Mutating a nanobody against an Rv3235 family protein

A cysteine lies in one of the strands of this target, an Rv3235 family protein, on a surface where leucine, valine and alanine mingle with histidines and charged side chains. The binder modelled against that surface is a nanobody, a single antibody domain whose framework carries the loops CDR1, CDR2 and CDR3. All structures and binding effects here are predicted by computation, and none is measured.

Target sequence: MSSLPQHAAVSDPLVWGPPGASPDERKLRQLGQALAEVLSGRRPPESVADRLTDRAYRELVRAGRMIETKRPPFVGSPHVKEPKDGAVEMCLLVHCGERSHVLAVRLERRGVQWLCTDFETA

Starting binder: EVQLVESGGGLVQPGGSLTLSCAASGFTFGLYIMAWYRQAPGKKRELVAYIDDDGDTDYMKSVKGRFTISRDNAKNSVYLQMNSLRAEDTAVYYCAAFKLGESARYWGQGTLVTVSS

Here is the predicted structure of the unmutated complex.
């Protein structure tokens, strides 16, 4: 029955592989999209809880709907940097029709998994 | 005390250029994402451009290729070079600062840009 050890790792969207691997832009964009959807009230925060530290998750719940929009949000390509080994930061535009917002996210490596530790939107 | 002070606004003809400046104090400038926003009469404030602490930039679609945001961390300043100005660029332009891990946002007082014949 269990034929998925590697598929379990692949099915975890925040598993980035061994240390030193380049961040996967697709997975970073997917996280950004999910966060933008939560922040606009279109996705329950619980759906991303396993991708954030407990503190960041509590802040996400507390933030509520910070992005007020009638249009579903759509994120652009992330501008990604590694300020130090084990940390990734990104900025994305969040498009809400004719208006845009910036979403900034920090991730830190915990084993083979990367978790969002901080975010801000403006 | 945090201060962001914009300058450089004014009246300019369509097709002209202006450079906006924002002088910052009261926080560790190099750690902040800096942004320019604008608000036209009767419209909501909108993001124009941002520049992160590493100098990476992005722009709203209507200004990409015409506007350039830059920063000088030694002078605690951020700039917006605006070229090929159009009447639709008329607005009050605001400098803003924010940083991951902080909920506070800082805003300047705004500087008026009028693009008119």
């Amino acid at each position: 029955m269990s034929s998925l050890p590697q598929h379990a790792a692949v099915s975890d969207p925040l598993v980035w592989g061994p240390p030193g691997a380049s961040p996967d832009e697709r997975k970073l964009r997917q996280l950004g999209q999910a966060l933008a959807e939560v922040l606009s009230g279109r996705r329950p925060p619980e759906s991303v809880a396993d991708r954030l530290t407990d503190r960041a998750y509590r802040e996400l719940v507390r933030a509520g709907r910070m992005i007020e929009t009638k249009r579903p949000p759509f994120v652009g390509s992330p501008h990604v940097k590694e300020p130090k080994d084990g940390a990734v930061e990104m900025c994305l535009l969040v498009h809400c029709g004719e208006r845009s917002h910036v979403l900034a996210v920090r991730l830190e490596r915990r084993g083979v998994q990367w978790l969002c530790t901080d975010f801000e939107t403006a | 005390e945090v201060q962001l002070v914009e300058s450089g606004g004014g009246l300019v003809q369509p097709g002209g250029s202006l450079t906006l400046s924002c002088a910052a104090s009261g926080f560790t400038f190099g750690l902040y994402i800096m942004a320019w926003y604008r608000q036209a009469p009767g419209k909501k404030r909108e993001l124009v451009a941002y520049i992160d602490d590493d100098g990476d930039t992005d722009y709203m679609k209507s200004v990409k290729g015409r506007f350039t945001i830059s920063r000088d961390n030694a002078k605690n300043s951020v700039y917006l070079q605006m070229n090929s100005l159009r009447a639709e660029d008329t607005a009050v332009y605001y400098c803003a600062a924010f940083k991951l891990g902080e909920s506070a946002r800082y805003w300047g007082q705004g500087t008026l840009v009028t693009v008119s014949s």

Numbering runs sequentially along each chain and follows no antibody scheme. At the start, the binder's CDR2 lays Y50 against target C91, L93 and V102, while its CDR3 presents F98, L100 and R105, and its framework L47 rests on target S100 and H101. Each trial mutates the reference, meaning the best design so far, and is compared with it.

Trial 1 makes L100W in CDR3, and the likely effect is that predicted binding gets much weaker. The leucine nestles among target E89, A104, V105, R106, D118 and F119, whereas the tryptophan variant cannot be placed on the target with confidence. Its rigid double ring may be too large for the space, though without a reliable structure that is only an inference.

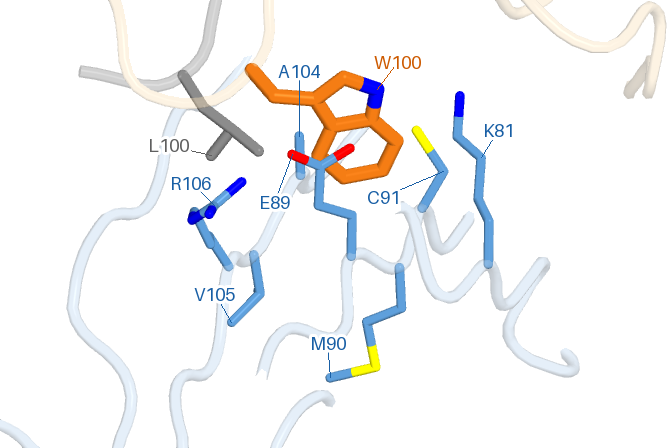
Binder L100W, with the old side chain in gray, the new one in orange and target residues including E89, A104, V105 and R106 in blue. Only one of the repeated predictions is pictured each time, with dashes for its possible hydrogen bonds; only those that persist from model to model count as bonds in the text.

In trial 2, introducing L100Y into the binder greatly decreases its predicted affinity. Tyrosine is smaller than tryptophan, yet it too yields no trustworthy complex. A flat ring with a polar tip seems a poor substitute for the branched hydrocarbon that lies against target A104 and V105.

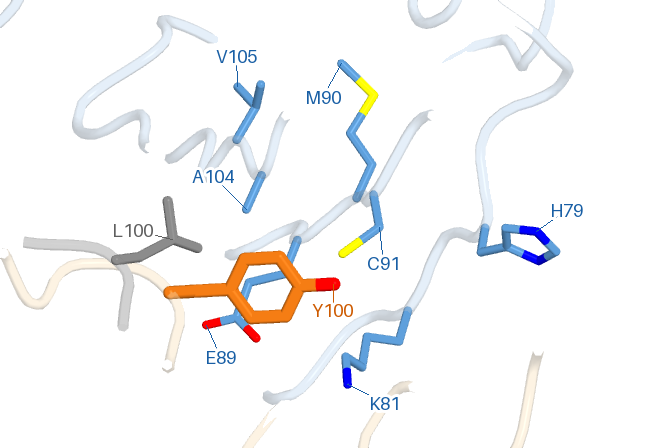
Binder L100Y, shown with target E89, C91, A104 and V105.

If you make K99R in CDR3, as trial 3 does, predicted binding goes up, and this variant becomes the reference. Lysine and arginine are both positive, and each only grazes target E120. Elsewhere, binder I33 gains contact with target C91, and binder F98 loses contact with target E120. The loops may settle a little differently, but the contacts do not clearly explain the gain.

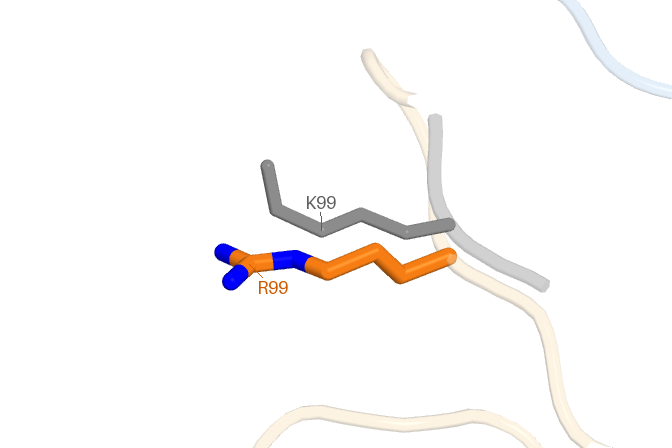
Binder K99R, with no target residue close enough to be drawn.

The expected effect of trial 4, Y50I in CDR2, is that binding gets far weaker. The tyrosine spreads across target C91, L93 and V102, and with isoleucine no dependable arrangement emerges. Isoleucine is hydrophobic too, but shorter and branched near the backbone, so this patch probably needs the reach and breadth of the ring.

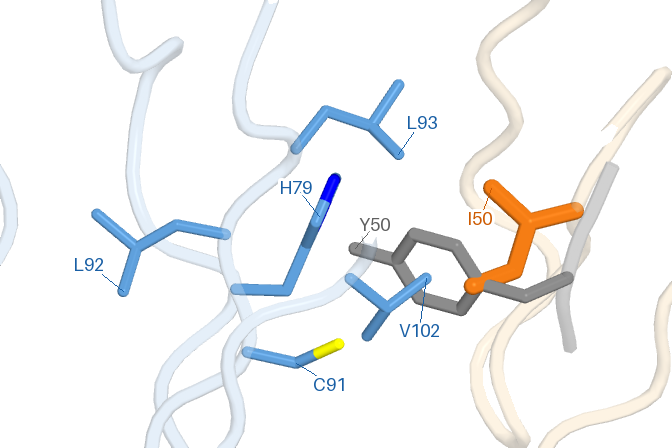
Binder Y50I, shown with target H79, C91, L93 and V102.

Introducing D54E and D58F together into CDR2 in trial 5 sharply lowers the computed affinity. In the reference, binder D54 leans on target K81, while binder D58 hydrogen-bonds to target H79 and touches L93. The variant has no convincing placement. One mutation lengthens an acid and the other replaces a hydrogen-bond acceptor with a bulky ring, and either could be responsible.

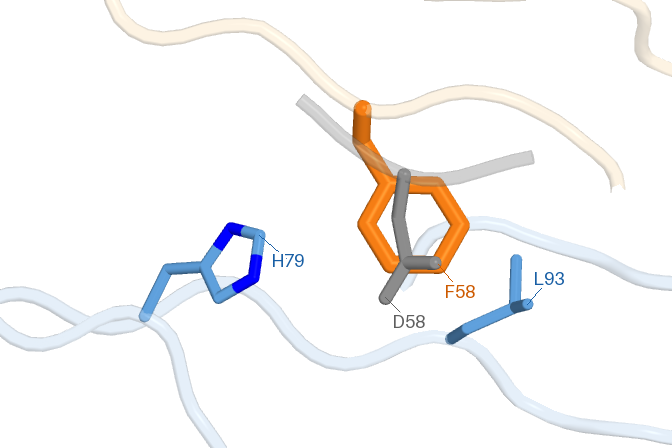
Binder D58F, shown with target H79 and L93.

If you make F98V in CDR3, as in trial 6, modelled binding goes down steeply. The phenylalanine covers target V102 and A122, but the valine variant finds no reliable position. Those small target side chains offer a low, nonpolar surface, and valine may be too short to span it.

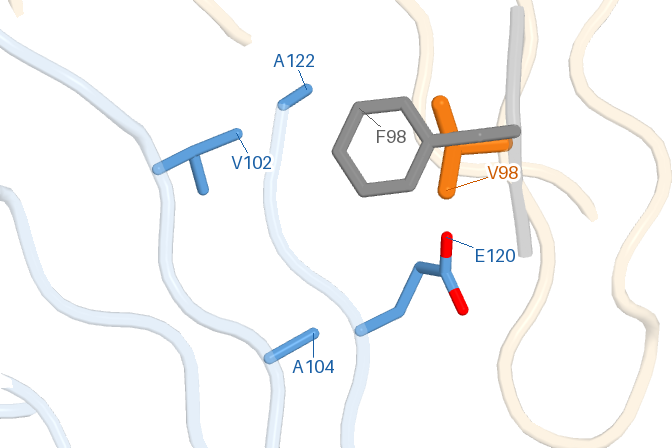
Binder F98V, shown with target V102, A104, E120 and A122.

Trial 7 combines T57L in CDR2 with F98Y in CDR3, and the predicted effect is much weaker binding. Binder T57 hydrogen-bonds through its backbone to target H79, and binder F98 meets target V102 and A122. The mutated complex is too uncertain to read. Burying a tyrosine hydroxyl on a nonpolar surface could be costly, but the larger side chain at binder position 57 cannot be ruled out.

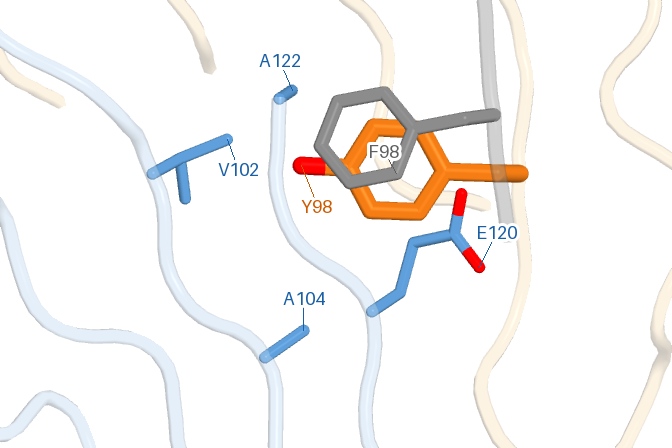
Binder F98Y, shown with target V102, A104, E120 and A122.

Introducing R99E and L100F into CDR3 in trial 8 greatly reduces predicted affinity. The first mutation reverses a charge near the acidic target E120, and the second puts a ring where leucine lies against target A104 and F119. No clear binding geometry results. The loss fits the earlier aromatic substitutions at binder position 100, although charge repulsion may contribute.

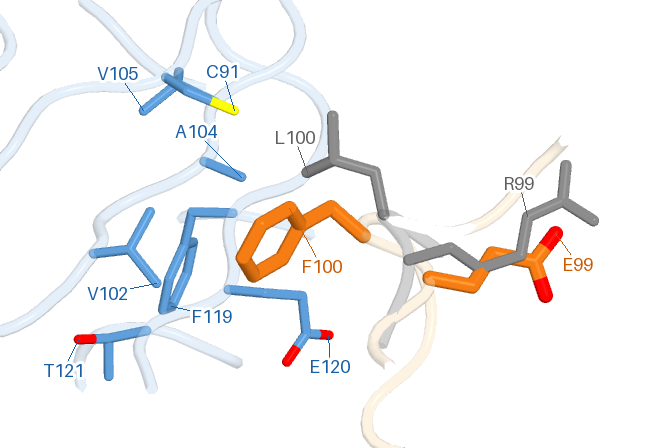
Binder L100F and R99E, with the variant laid onto the earlier design's pose, shown with target A104, V105, F119 and E120.

If you make T57A in CDR2 and R105I in CDR3, as trial 9 does, computed binding goes up, and both mutations pass into the reference. Binder A57 keeps the hydrogen bond to target H79, which uses the backbone and so needs no threonine. Binder R105 gives up a salt bridge with target E120 and a hydrogen bond to the backbone of target T121, and the isoleucine rests against target A122.

Elsewhere, the backbone of binder R45 gains a hydrogen bond to target R99, binder E46 loses contact with that arginine, and binder D58 loses its bond to target H79. A nonpolar contact can outweigh a salt bridge, because charged groups pay a price for shedding water. That may be happening here, but neither mutation is tested alone.

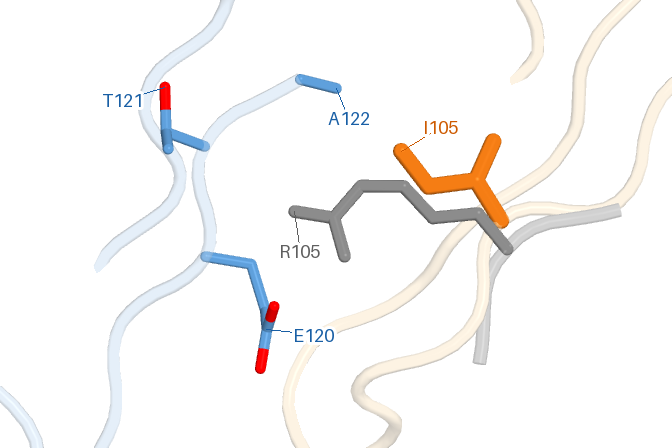
Binder R105I, shown with target E120, T121 and A122.

The likely effect of D58L in CDR2, trial 10, is that predicted binding gets far weaker. The aspartate's only steady contact is now with target L93, so leucine might look like a natural partner, yet the variant cannot be positioned with any certainty. Together with trial 5, this suggests that a small polar side chain suits this spot better than a larger greasy one.

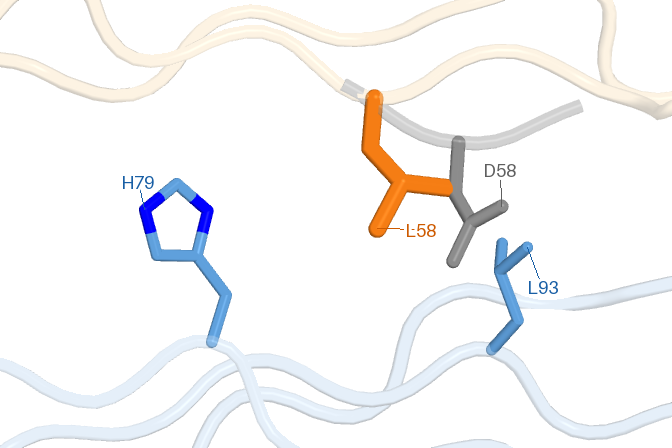
Binder D58L, shown with target H79 and L93.

Trial 11 introduces F98V again, now into the updated reference, and modelled affinity falls greatly. This time the contacts can be read: the valine touches target E120 and leaves V102 and A122, which the ring covers. That supports the idea that binder position 98 needs enough reach to meet those nonpolar residues.

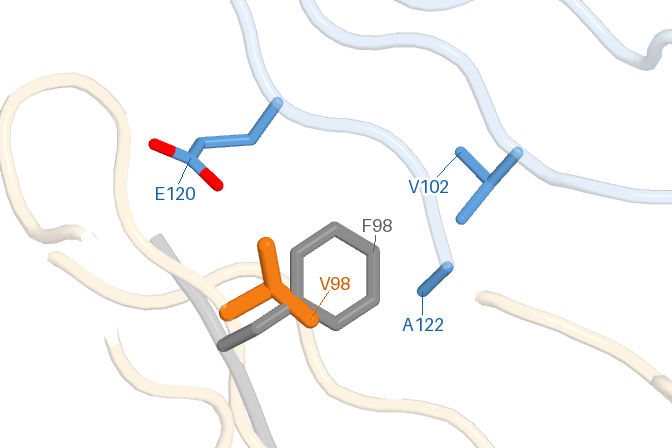
Binder F98V, shown with target V102, E120 and A122.

If you make I33M in CDR1 and D53M in CDR2, as in trial 12, predicted binding goes far down. Binder residue 33 moves from target C91 to A104, while binder residue 53 trades its salt bridge with target K81 for a faint brush with E89. Binder D56 leaves target H79 to pair with K81, binder D54 also meets that lysine, and binder D58 regains its bond to the histidine. These new contacts apparently fail to compensate, though the loss cannot be assigned to either methionine.

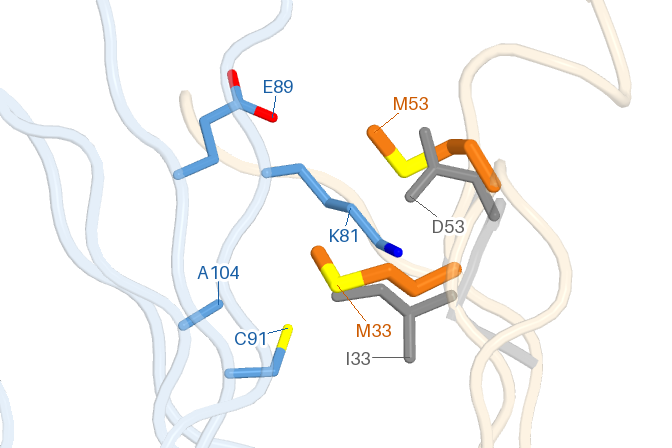
Binder I33M and D53M, shown with target K81, E89, C91 and A104.

Introducing L100R and E102L into CDR3 in trial 13 severely decreases the expected affinity. Binder E102 only skims target E120, whereas binder L100 is closely surrounded, and the variant settles into no credible complex. Arginine would bring a long, positive side chain near target R106. That is a plausible cause, although the paired mutation leaves it unproven.

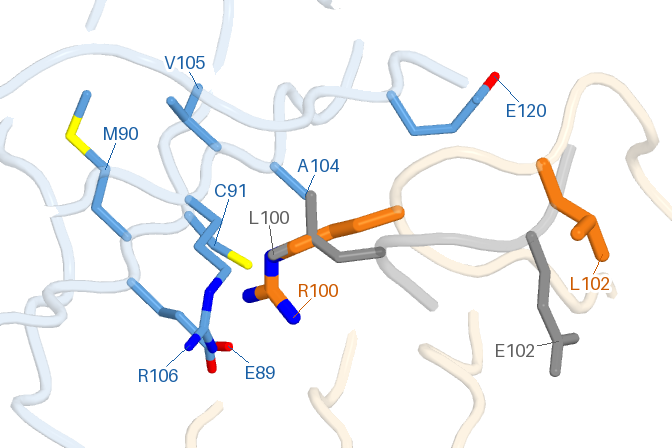
Binder L100R and E102L, shown with target E89, A104, R106 and E120.

Trial 14 makes I105E in CDR3, and the computed effect is that binding gets much weaker. The isoleucine sits against target A122, but the glutamate holds no lasting contact, and the binder adopts a different pose. The acid probably both forfeits a nonpolar contact and is repelled by nearby target E120.

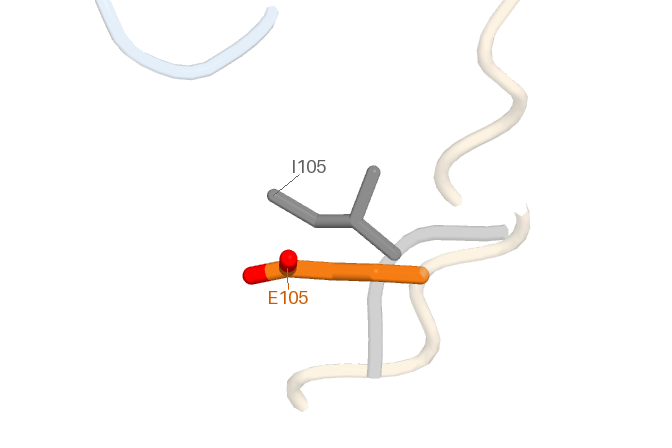
Binder I105E, with the old binder laid onto the new pose and no target residue close enough to be drawn.

If you make D56I in CDR2, as trial 15 does, predicted binding stays about where it is, so the reference is unchanged. Both side chains lie against target H79, and binder D58 recovers its hydrogen bond to that histidine without evident benefit. The contact at binder position 56 appears not to depend on charge.

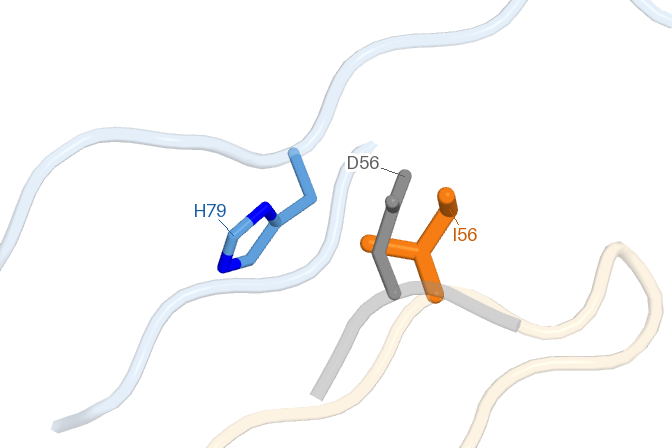
Binder D56I, shown with target H79.

The expected effect of D52T in CDR2, trial 16, is that binding gets stronger, and the mutation joins the reference. The aspartate hardly reaches target H79 and C91, whereas the threonine sits against C91. Binder D58 again bonds to target H79, and binder Y37 loses its close fit against target A122. Threonine removes a charge and offers a methyl group, which plausibly suits the largely nonpolar cysteine.

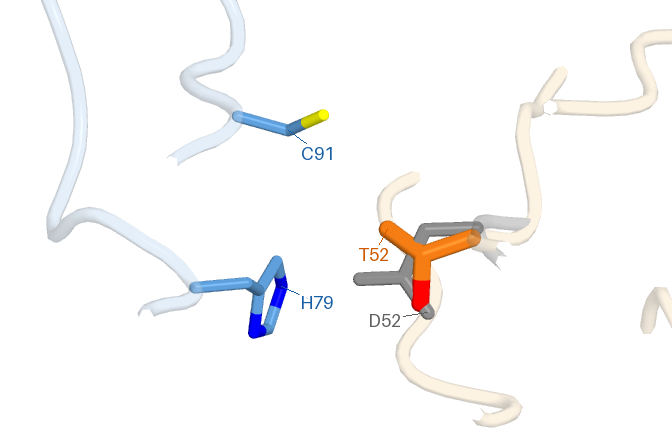
Binder D52T, shown with target H79 and C91.

Introducing D53P in CDR2 and S103G in CDR3 in trial 17 leaves predicted affinity essentially unchanged, and neither is kept. Proline gives up the salt bridge with target K81 and only brushes it. Glycine makes a backbone hydrogen bond to target E120, which the serine scarcely contacts. A loss and a gain may cancel, or both may simply be small.

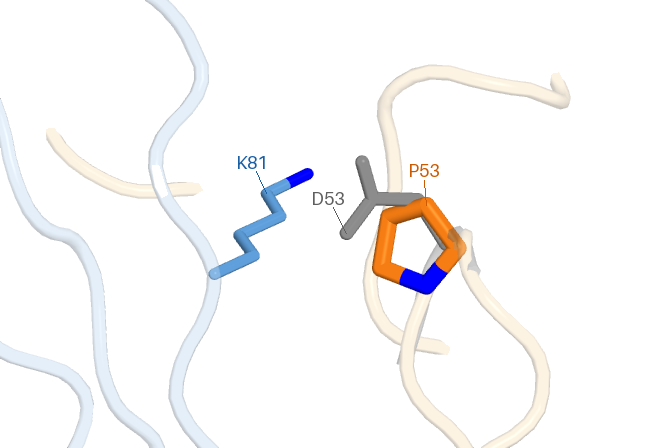
Binder D53P, shown with target K81.

If you make T28S in CDR1 and D56N in CDR2, as in trial 18, modelled binding stays roughly put, and the reference stands. Binder residue 28 has no stable contact with the target in either form. The asparagine rests on target H79 as the aspartate does, again suggesting that charge matters little there.

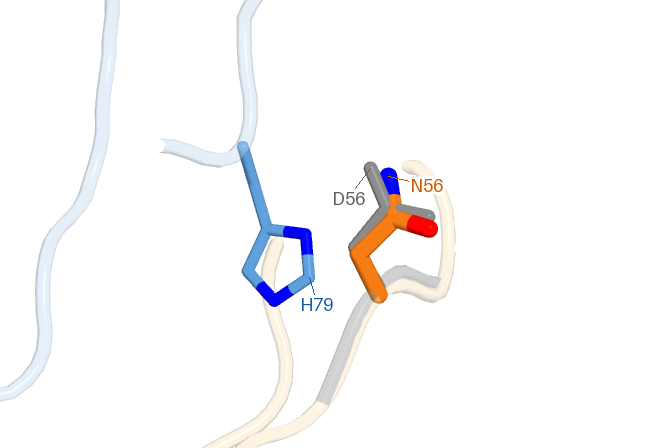
Binder D56N, shown with target H79.

Trial 19 makes T52V in CDR2, and the likely effect is that predicted binding gets weaker, so threonine stays. Valine has nearly the same shape, with a methyl in place of the hydroxyl, and still touches target C91. However, binder D58 loses its hydrogen bond to target H79. The hydroxyl may help organize this polar corner of the interface.

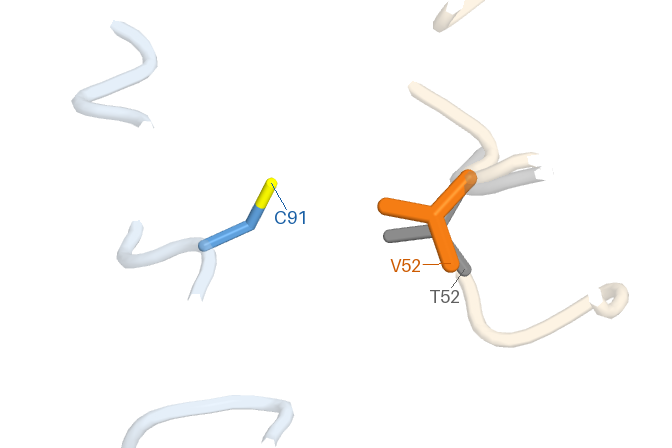
Binder T52V, shown with target C91.

The best design overall is the one from trial 16. It carries D52T, T57A, K99R and R105I, has a confidently modelled interface, and is predicted to bind far better than the starting nanobody.

Final binder: EVQLVESGGGLVQPGGSLTLSCAASGFTFGLYIMAWYRQAPGKKRELVAYITDDGDADYMKSVKGRFTISRDNAKNSVYLQMNSLRAEDTAVYYCAAFRLGESAIYWGQGTLVTVSS

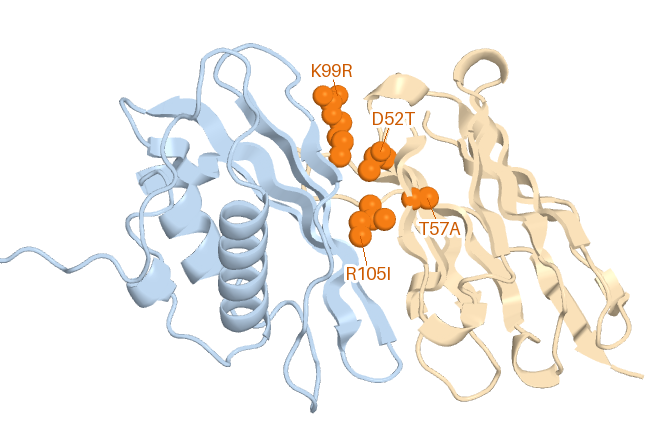
The whole final complex, with the target in pale blue, the binder in pale orange and the side chains that differ from the start as orange spheres.

For this target, the predictions favor a binder whose interface is carried by well-fitted hydrophobic side chains: Y50 across target C91, L93 and V102, F98 over target V102 and A122, and L100 against target A104, V105 and F119. They disfavor replacing either ring with a short branched side chain, or the leucine with an aromatic residue and probably with arginine. Nearby in the binder they favor arginine over lysine at 99, and isoleucine at 105 against target A122, tested together with alanine at 57. Glutamate at 105 is to be avoided.

Around target H79 and C91, the predictions favor a more polar binder surface, with threonine at 52 in preference to aspartate or valine, a backbone hydrogen bond from 57, and aspartate at 58 in preference to a bulky hydrophobic residue. Binder position 56 accepts acidic, neutral polar and nonpolar side chains alike, and the salt bridge from binder D53 to target K81 may be replaceable.